# Nanobody substitutions against a Capnocytophaga canimorsus peptidyl-prolyl isomerase

The target is peptidyl-prolyl cis-trans isomerase from Capnocytophaga canimorsus.

Target sequence: MNTYVDSEHGFKYHYIRQNPEATYTAKFGDIVTYTYGITNLEGKTIYEITPTPLVYYVDKEELFYGLRTALKILKENETARFFFPSEIAFGYHGDKNKIGSNQPIIVEVTVLKIEKEEKSTSENQQ

Starting nanobody, numbered sequentially: QVQLVESGGGLVQPGGSLRLSCVDSRSDFSKKIVNWYRQAPGKERELVAALLIPSMTIYADSVKGRFTISRDNAKNTVYLQMRDLKPEDTAVYYCNLQHRQYPSDSPWGQGTQVTVSS

Modelled complex:
């Protein structure tokens, strides 16, 4: 039994794993390390979760609206399933691959780590 | 179109070292996640190491402390330094470039064979 939470952003979601110890959510310029997988509404996998996590520099890079917002909702070590209507996902054009036009999607997202925006601007890696 | 060329494999005794190289001639190399995978006979391809961003690397538990991933952006080259090699490290090793934000499919190269045998 899943209890979906209505968001103020046009999608619904429910937690699979919460982290009540955490209080911080990602903000502009933070670095979020995450995984996600995508299914259609019938539960058929469209994209498997990748072995290597993905990285998002919050609001410094393009990302479809639903996922951008989801990554600012989840705290470190949380997992949730998001229902995204097509207009806040890939819309009319789809992703030009496995997601077609006007296709709503279910996205399971885990946030693995949130690194706060830098003191690191000057301490660059080689 | 991404073209990846792996090299540096060979036959080595247990405890030995090898350094694998992977050269990418046609992509925005500095902006991609770089992975090393390996595939032993009869097994599925598995992630060995990844360099996500300069400050963030991932290693499979079986290679932690023995393998080091690095990159040289001036040469569009990724390295995998392997030390203290063991027979279970025997596999074909593949490098792979991955989009940082979305899952992607990338074609696999031919890889480079590493054989660890006494």
């Amino acid at each position: 039994m899943n209890t979906y939470v209505d968001s103020e952003h046009g999608f619904k979601y429910h937690y699979i794993r919460q982290n009540p110890e955490a209080t911080y959510t990602a903000k502009f310029g933070d670095i979020v390390t995450y995984t996600y997988g995508i299914t259609n509404l019938e539960g058929k996998t469209i994209y498997e979760i990748t072995p290597t996590p993905l990285v998002y520099y919050v609001d410094k890079e393009e990302l479809f609206y639903g996922l951008r917002t989801a990554l600012k909702i989840l705290k470190e070590n949380e997992t949730a399933r998001f229902f995204f209507p097509s207009e806040i996902a890939f819309g009319y054009h789809g992703d030009k691959n496995k997601i077609g036009s006007n296709q709503p999607i279910i996205v399971e997202v885990t946030v693995l780590k949130i690194e706060k925006e830098e003191k690191s601007t000057s301490e660059n890696q080689q | 179109q991404v073209q990846l060329v792996e090299s540096g494999g060979g036959l080595v005794q247990p405890g030995g070292s090898l350094r694998l190289s992977c050269v990418d001639s046609r992509s925005d190399f500095s902006k991609k996640i770089v992975n090393w995978y390996r595939q032993a006979p009869g097994k599925e391809r598995e992630l060995v190491a990844a360099l996500l961003i300069p400050s963030m690397t991932i290693y499979a538990d079986s290679v932690k402390g023995r393998f080091t991933i690095s990159r040289d952006n001036a040469k569009n080259t990724v390295y995998l330094q392997m030390r203290d090699l063991k027979p279970e490290d025997t596999a074909v090793y593949y490098c792979n470039l991955q989009h940082r934000q979305y899952p992607s499919d990338s074609p696999w190269g031919q890889g480079t064979q590493v054989t660890v045998s006494s």

All structures and effects described here are a structural model's predictions, unverified by experiment.

## Trial 1: L52Y/P54H/R100M

According to the structural model, L52Y/P54H/R100M greatly decreases binding relative to the starting nanobody, our first reference. The variant cannot be placed reliably. Binder Arg100 originally forms a salt bridge with target Glu61, which methionine cannot do, though crowding from the larger binder Tyr52 could also contribute.

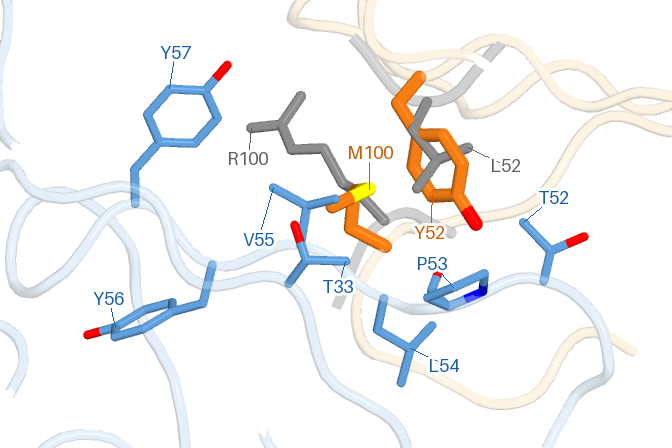
L52Y and R100M overlaid on the reference pose near target Pro53, Val55 and Tyr57, with old side chains gray, new ones orange and target residues blue. Each close-up shows one of several predicted models, with close polar atoms joined by dashes; the text counts only contacts that most of the models share.

## Trial 2: L52F/I58T/D105E

For the L52F/I58T/D105E variant, we'd expect weaker binding than the reference's. Binder Leu52 and Ile58 both rest against target Pro53. A rigid ring and a small polar side chain may suit that nonpolar surface less well, but the new pose is uncertain.

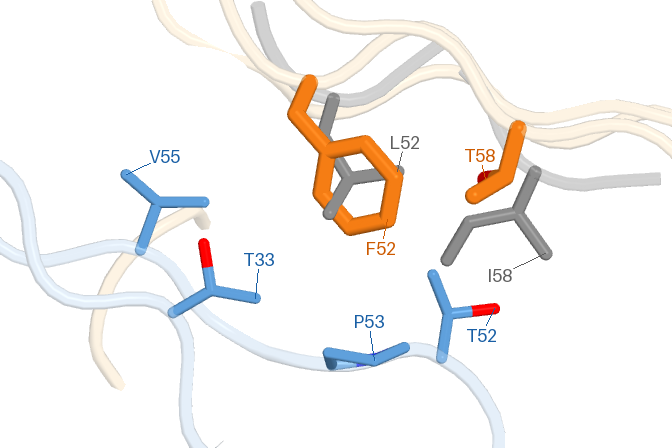
L52F and I58T beside target Thr52, Pro53 and Val55.

## Trial 3: M56I/D105T

The modeled complex suggests that M56I/D105T tightens binding, making this the new reference. Binder Met56 lies against target Thr33, whereas isoleucine only grazes target Ile31, Thr33 and Glu115. Threonine gives up the salt bridge to target Lys98. Neither explains the gain directly, but binder Ile53 now reaches target Val55, and binder Gln101 trades a hydrogen bond with target Glu62 for one with target Tyr36.

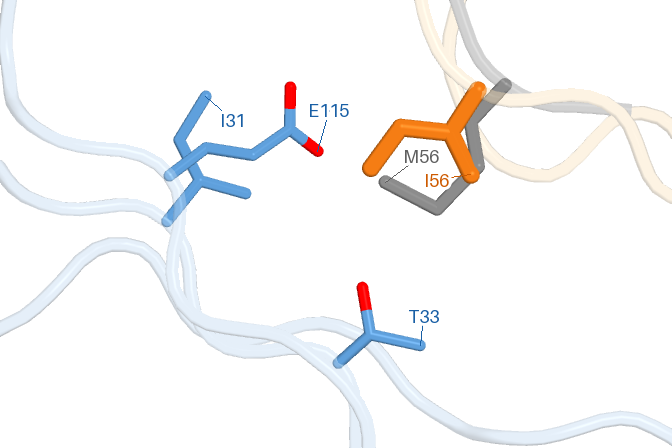
M56I beside target Ile31, Thr33 and Glu115.

## Trial 4: Q101G/P103I/T105E

The sequence containing Q101G/P103I/T105E is predicted to bind much more tightly and becomes the reference. Binder Ile103 keeps proline's packing against target Tyr36 and Tyr47, adds target Thr50, and forms a backbone hydrogen bond to that same Tyr36, plausibly using the amide hydrogen that proline lacks.

Binder Gly101 retains the backbone bond to target Tyr34 but loses glutamine's bonds to target Tyr36 and Glu61. Binder Tyr102 gains contact with target Leu67, while binder Glu105 skims target Asn97 and Lys98. CDR3 may sit better overall, but no single substitution can take the credit.

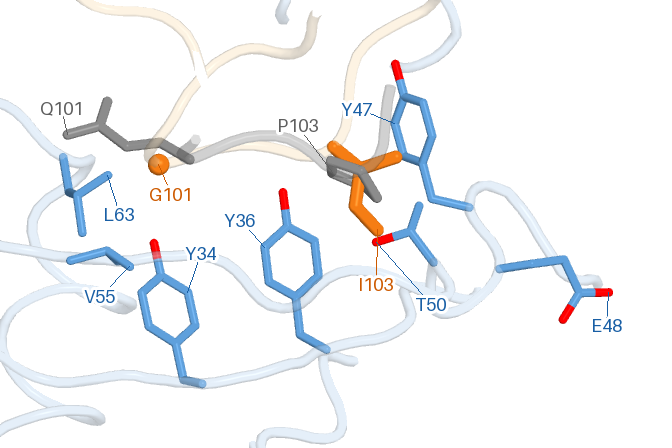
Q101G and P103I among target Tyr34, Tyr36, Tyr47 and Thr50.

## Trial 5: H99R/Y102D

Following H99R/Y102D, the complex is predicted to be far less stable, with no dependable pose. Binder Tyr102 nestles among target Leu63, Phe64, Leu67 and Phe90, where a short, charged aspartate would probably be costly. Binder His99 only brushes target Leu54, though arginine there could also interfere.

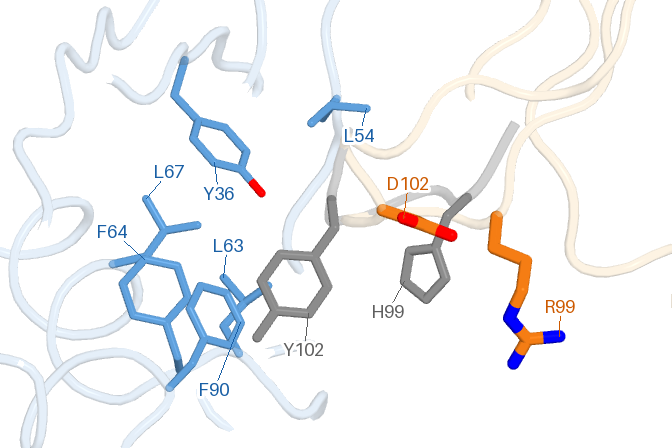
Y102D and H99R near target Leu54, Leu63, Phe64, Leu67 and Phe90.

## Trial 6: I53V/G101H/E105D

According to the structural model, I53V/G101H/E105D leaves binding essentially unaffected, so the reference stays. Histidine adds packing against target Tyr56, Glu61 and Leu63, plus hydrogen bonds to target Glu61 and Glu62. Aspartate bonds to target Asn97, while valine loses target Ile31. Extra contacts do not automatically improve a design.

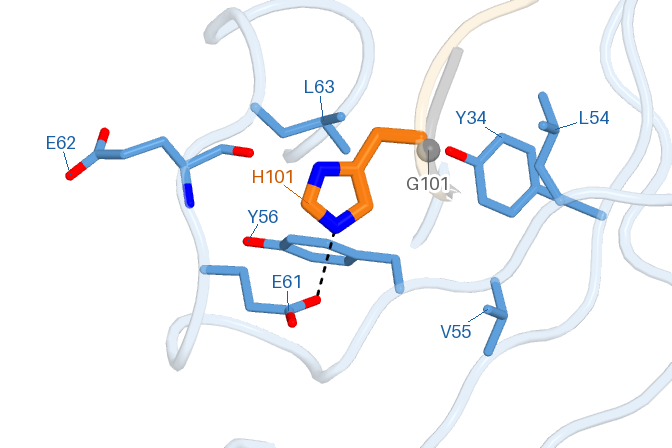
G101H among target Tyr34, Tyr56, Glu61 and Leu63.

## Trial 7: N35S/I53T/H99N

For N35S/I53T/H99N, we'd expect stronger binding, and all three substitutions carry forward. Serine gives up binder Asn35's hydrogen bond to target Thr52, but binder framework residue Tyr37 now bonds to that threonine's backbone and side chain. Perhaps the smaller serine lets the framework approach. Binder Thr53 keeps only target Val55 from isoleucine's contacts, and binder Asn99, like histidine, hardly meets target Leu54.

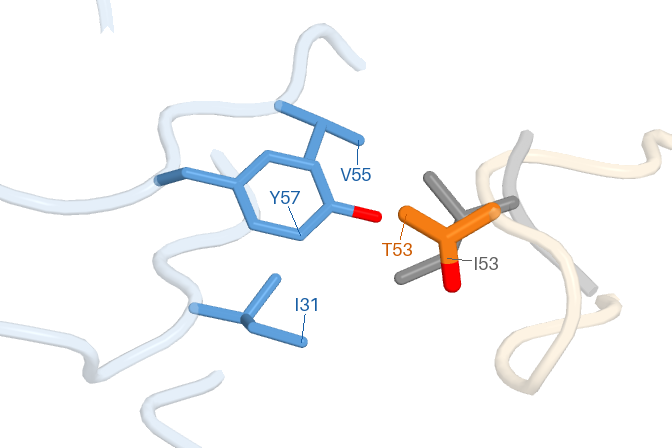
I53T beside target Ile31, Val55 and Tyr57.

## Trial 8: I33V/A50L

The modeled complex suggests that I33V/A50L loosens binding. Valine loses binder Ile33's close fit against target Leu54 and Val55, while leucine presses on target Thr52. Binder Tyr37 and Leu47 both lose target Pro51, and the tyrosine loses its bond to the target Thr52 backbone, so leucine may be propping the framework away. A new hydrogen bond from binder Thr53 to target Glu115 does not compensate.

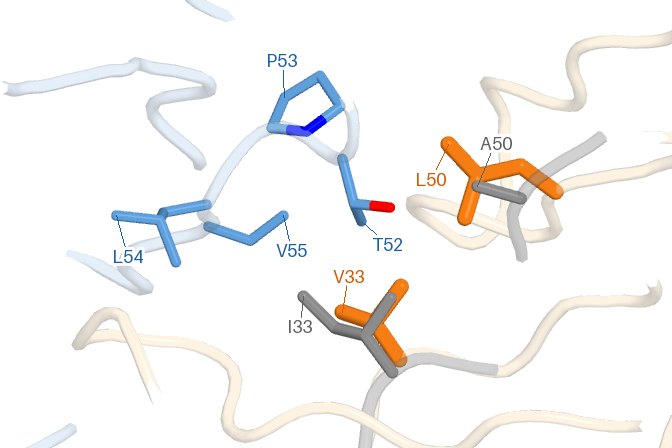
I33V and A50L along target Thr52 to Val55.

## Trial 9: I56M/I103V

The sequence containing I56M/I103V is predicted to bind about as tightly as the reference, which is retained. Methionine exchanges target Glu115 for target Thr33 and Lys113. Binder Val103 preserves isoleucine's backbone bond and packing partners, suggesting that either branched hydrophobic residue serves.

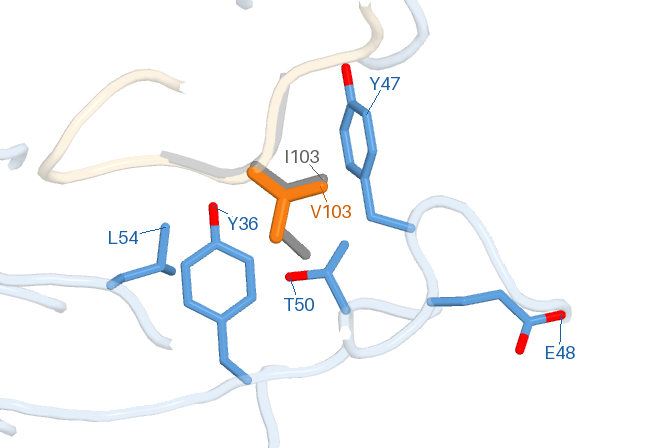
I103V beside target Tyr36, Tyr47 and Thr50.

## Trial 10: Q98N/R100M/Y102W

Following Q98N/R100M/Y102W, the modeled complex is far less stable and its geometry unresolved. Each substitution is suspect. Asparagine may fall short of the target Thr52 and Pro53 backbone that binder Gln98 bonds to, methionine cannot pair with target Glu61, and tryptophan may overfill the space binder Tyr102 occupies.

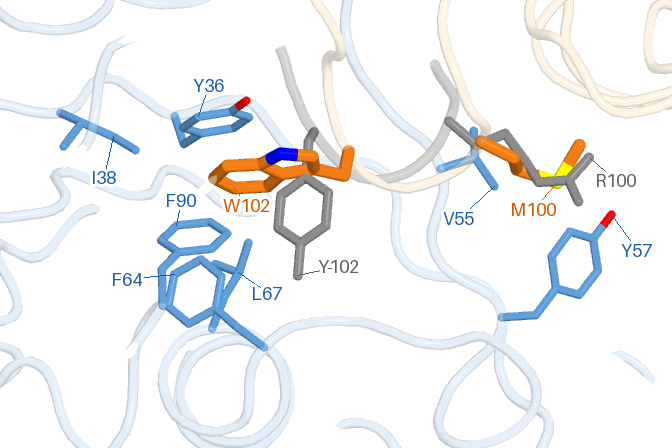
Y102W and R100M near target Val55, Tyr57, Phe64 and Phe90.

## Trial 11: T53L/R100K

According to the structural model, T53L/R100K sharply decreases binding, leaving no trustworthy pose. Both original residues contact target Val55. Lysine keeps the charge but lacks arginine's flat guanidinium group, which may matter beside target Tyr57 and Glu61. The leucine could also be responsible.

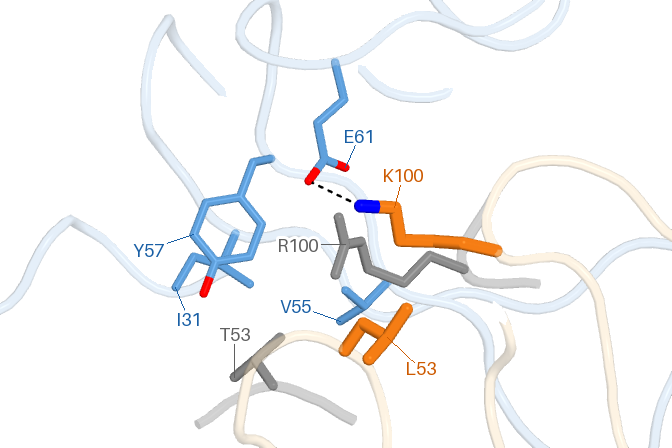
R100K and T53L near target Val55, Tyr57 and Glu61.

## Trial 12: S35Y/I58L/E105K

For S35Y/I58L/E105K, we'd expect much weaker binding. The variant's placement is uncertain, but binder Glu105 pairs with target Lys98 in the reference, and lysine would bring like charges together. Tyrosine may also crowd target Thr52, and leucine may fit target Pro53 differently.

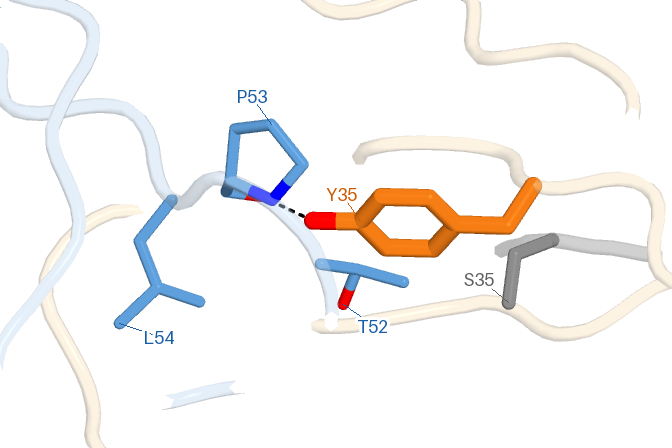
S35Y beside target Thr52, Pro53 and Leu54.

## Trial 13: I58Y/R100K/Y102F

Modeling suggests that I58Y/R100K/Y102F loosens binding greatly, without settling on a pose. Phenylalanine lacks the hydroxyl with which binder Tyr102 probably bonds to the target Phe64 backbone. Binder Arg100 is again replaced, and bulk is added near target Pro53, so the causes cannot be separated.

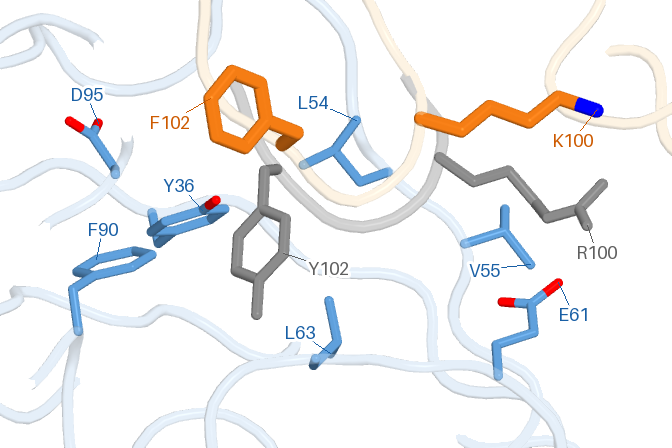
Y102F and R100K near target Val55, Glu61, Leu63 and Phe90.

## Trial 14: L52R/I56L

The sequence containing L52R/I56L is predicted to bind far more loosely, and its contacts cannot be assigned. Binder Leu52 covers target Pro53 and Val55, a nonpolar patch ill suited to arginine. That seems a likelier cause than the conservative change beside target Glu115.

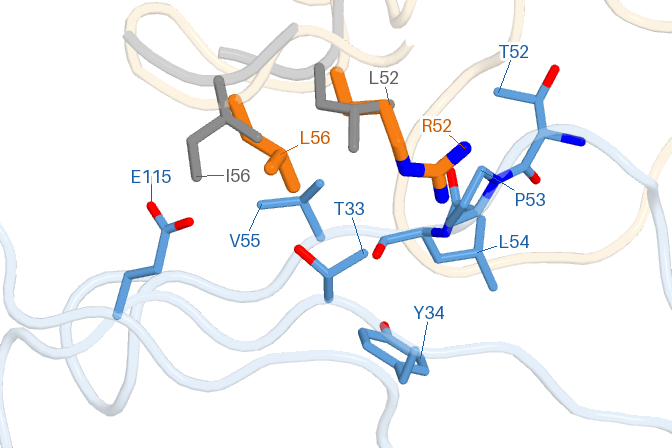
L52R and I56L overlaid on the reference pose near target Pro53, Val55 and Glu115.

## Trial 15: I33L/L52F/Y102W

Following I33L/L52F/Y102W, the complex is expected to be much less stable. No reliable arrangement emerges. Binder Ile33 and Leu52 together cover target Pro53 to Val55, and binder Tyr102 meets the hydrophobic cluster around target Phe64. All the replacements are hydrophobic, so shape probably matters too.

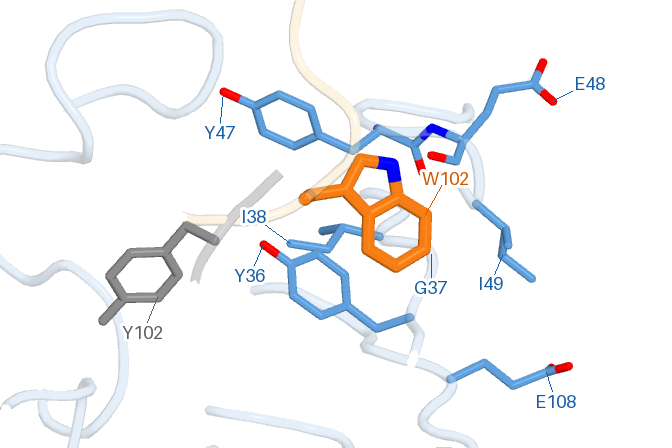
Y102W overlaid on the reference pose near target Tyr36, Ile38 and Tyr47.

## Trial 16: S35Y/I56P/G101K

According to the structural model, S35Y/I56P/G101K strongly decreases binding and leaves the pose in doubt. Tyrosine may again crowd target Thr52, proline could distort CDR2, and lysine might disturb the backbone bond between binder Gly101 and target Tyr34.

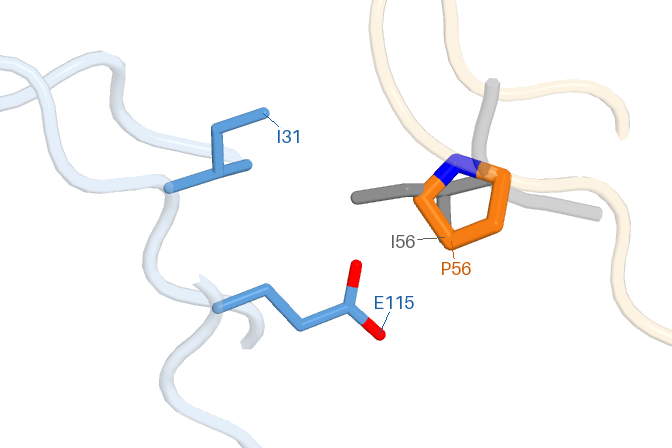
I56P overlaid on the reference pose near target Ile31 and Glu115.

## Trial 17: I56V/I58V/I103R

For I56V/I58V/I103R, we'd expect far weaker binding. Binder Val56 still meets target Glu115, but binder Val58 loses target Pro53. Binder Arg103 keeps isoleucine's contacts and adds a bond to the target Glu48 backbone. These contacts hardly explain so large a drop, though partly burying a charge might.

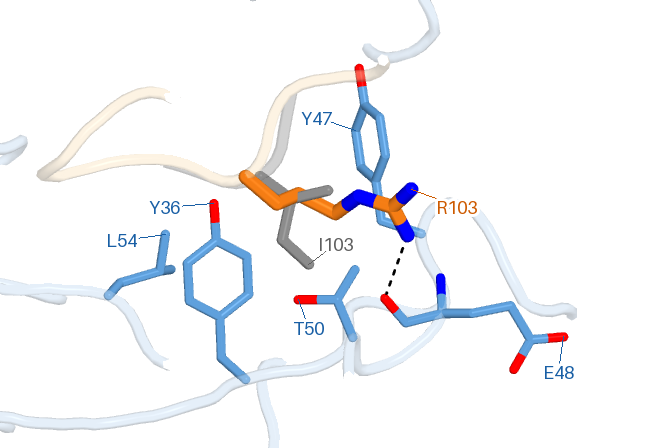
I103R among target Tyr36, Tyr47, Glu48 and Thr50.

## Trial 18: S35K/T53V/I56V

The modeled complex suggests that S35K/T53V/I56V loosens binding greatly. Binder Lys35 lies against target Thr52, which loses its hydrogen bonds with binder Tyr37 and its packing with binder Gln98, again suggesting crowding. Binder Val53 gains target Tyr57, while binder Val56 makes no lasting contact.

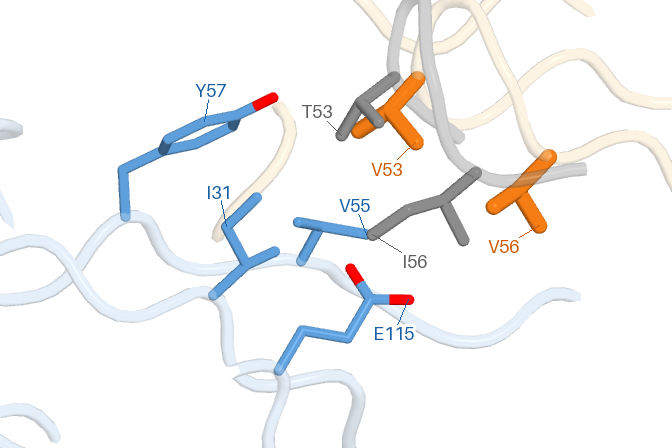
T53V and I56V near target Val55, Tyr57 and Glu115.

## What this target wants from a binder

The best design comes from trial 7 and is predicted to bind far better than the start, with a confidently modeled interface. It carries N35S/I53T/M56I/H99N/Q101G/P103I/D105E.

Final sequence: QVQLVESGGGLVQPGGSLRLSCVDSRSDFSKKIVSWYRQAPGKERELVAALLTPSITIYADSVKGRFTISRDNAKNTVYLQMRDLKPEDTAVYYCNLQNRGYISESPWGQGTQVTVSS

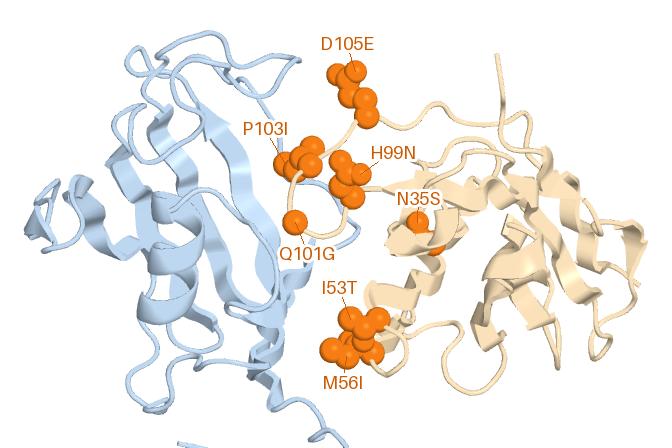
The final complex, with the target pale blue, the binder pale orange and side chains that differ from the start as orange spheres.

The predictions favor a CDR3 that combines backbone hydrogen bonds with well-fitted side chains. Binder Gln98 bonds to the target Thr52 and Pro53 backbone, and binder Arg100 pairs with the target Val55 backbone and Glu61 side chain. Binder Tyr102 fills the hydrophobic cluster around target Phe64, while isoleucine or valine at binder position 103 suits target Tyr36 and Tyr47.

Elsewhere, they favor aliphatic binder Ile33, Leu52 and Ile58 along target Pro53 to Val55, with small residues at binder positions 35 and 50 apparently letting binder Tyr37 reach target Thr52. Binder positions 53, 56, 101 and 105 accept some variety.

On the binder, the predictions discourage bulk at 35 or 50, aromatics or arginine at 52, positive charge at 103 or 105, and even conservative replacement of Arg100 or Tyr102. Every trial combines substitutions, so these individual preferences remain inferences.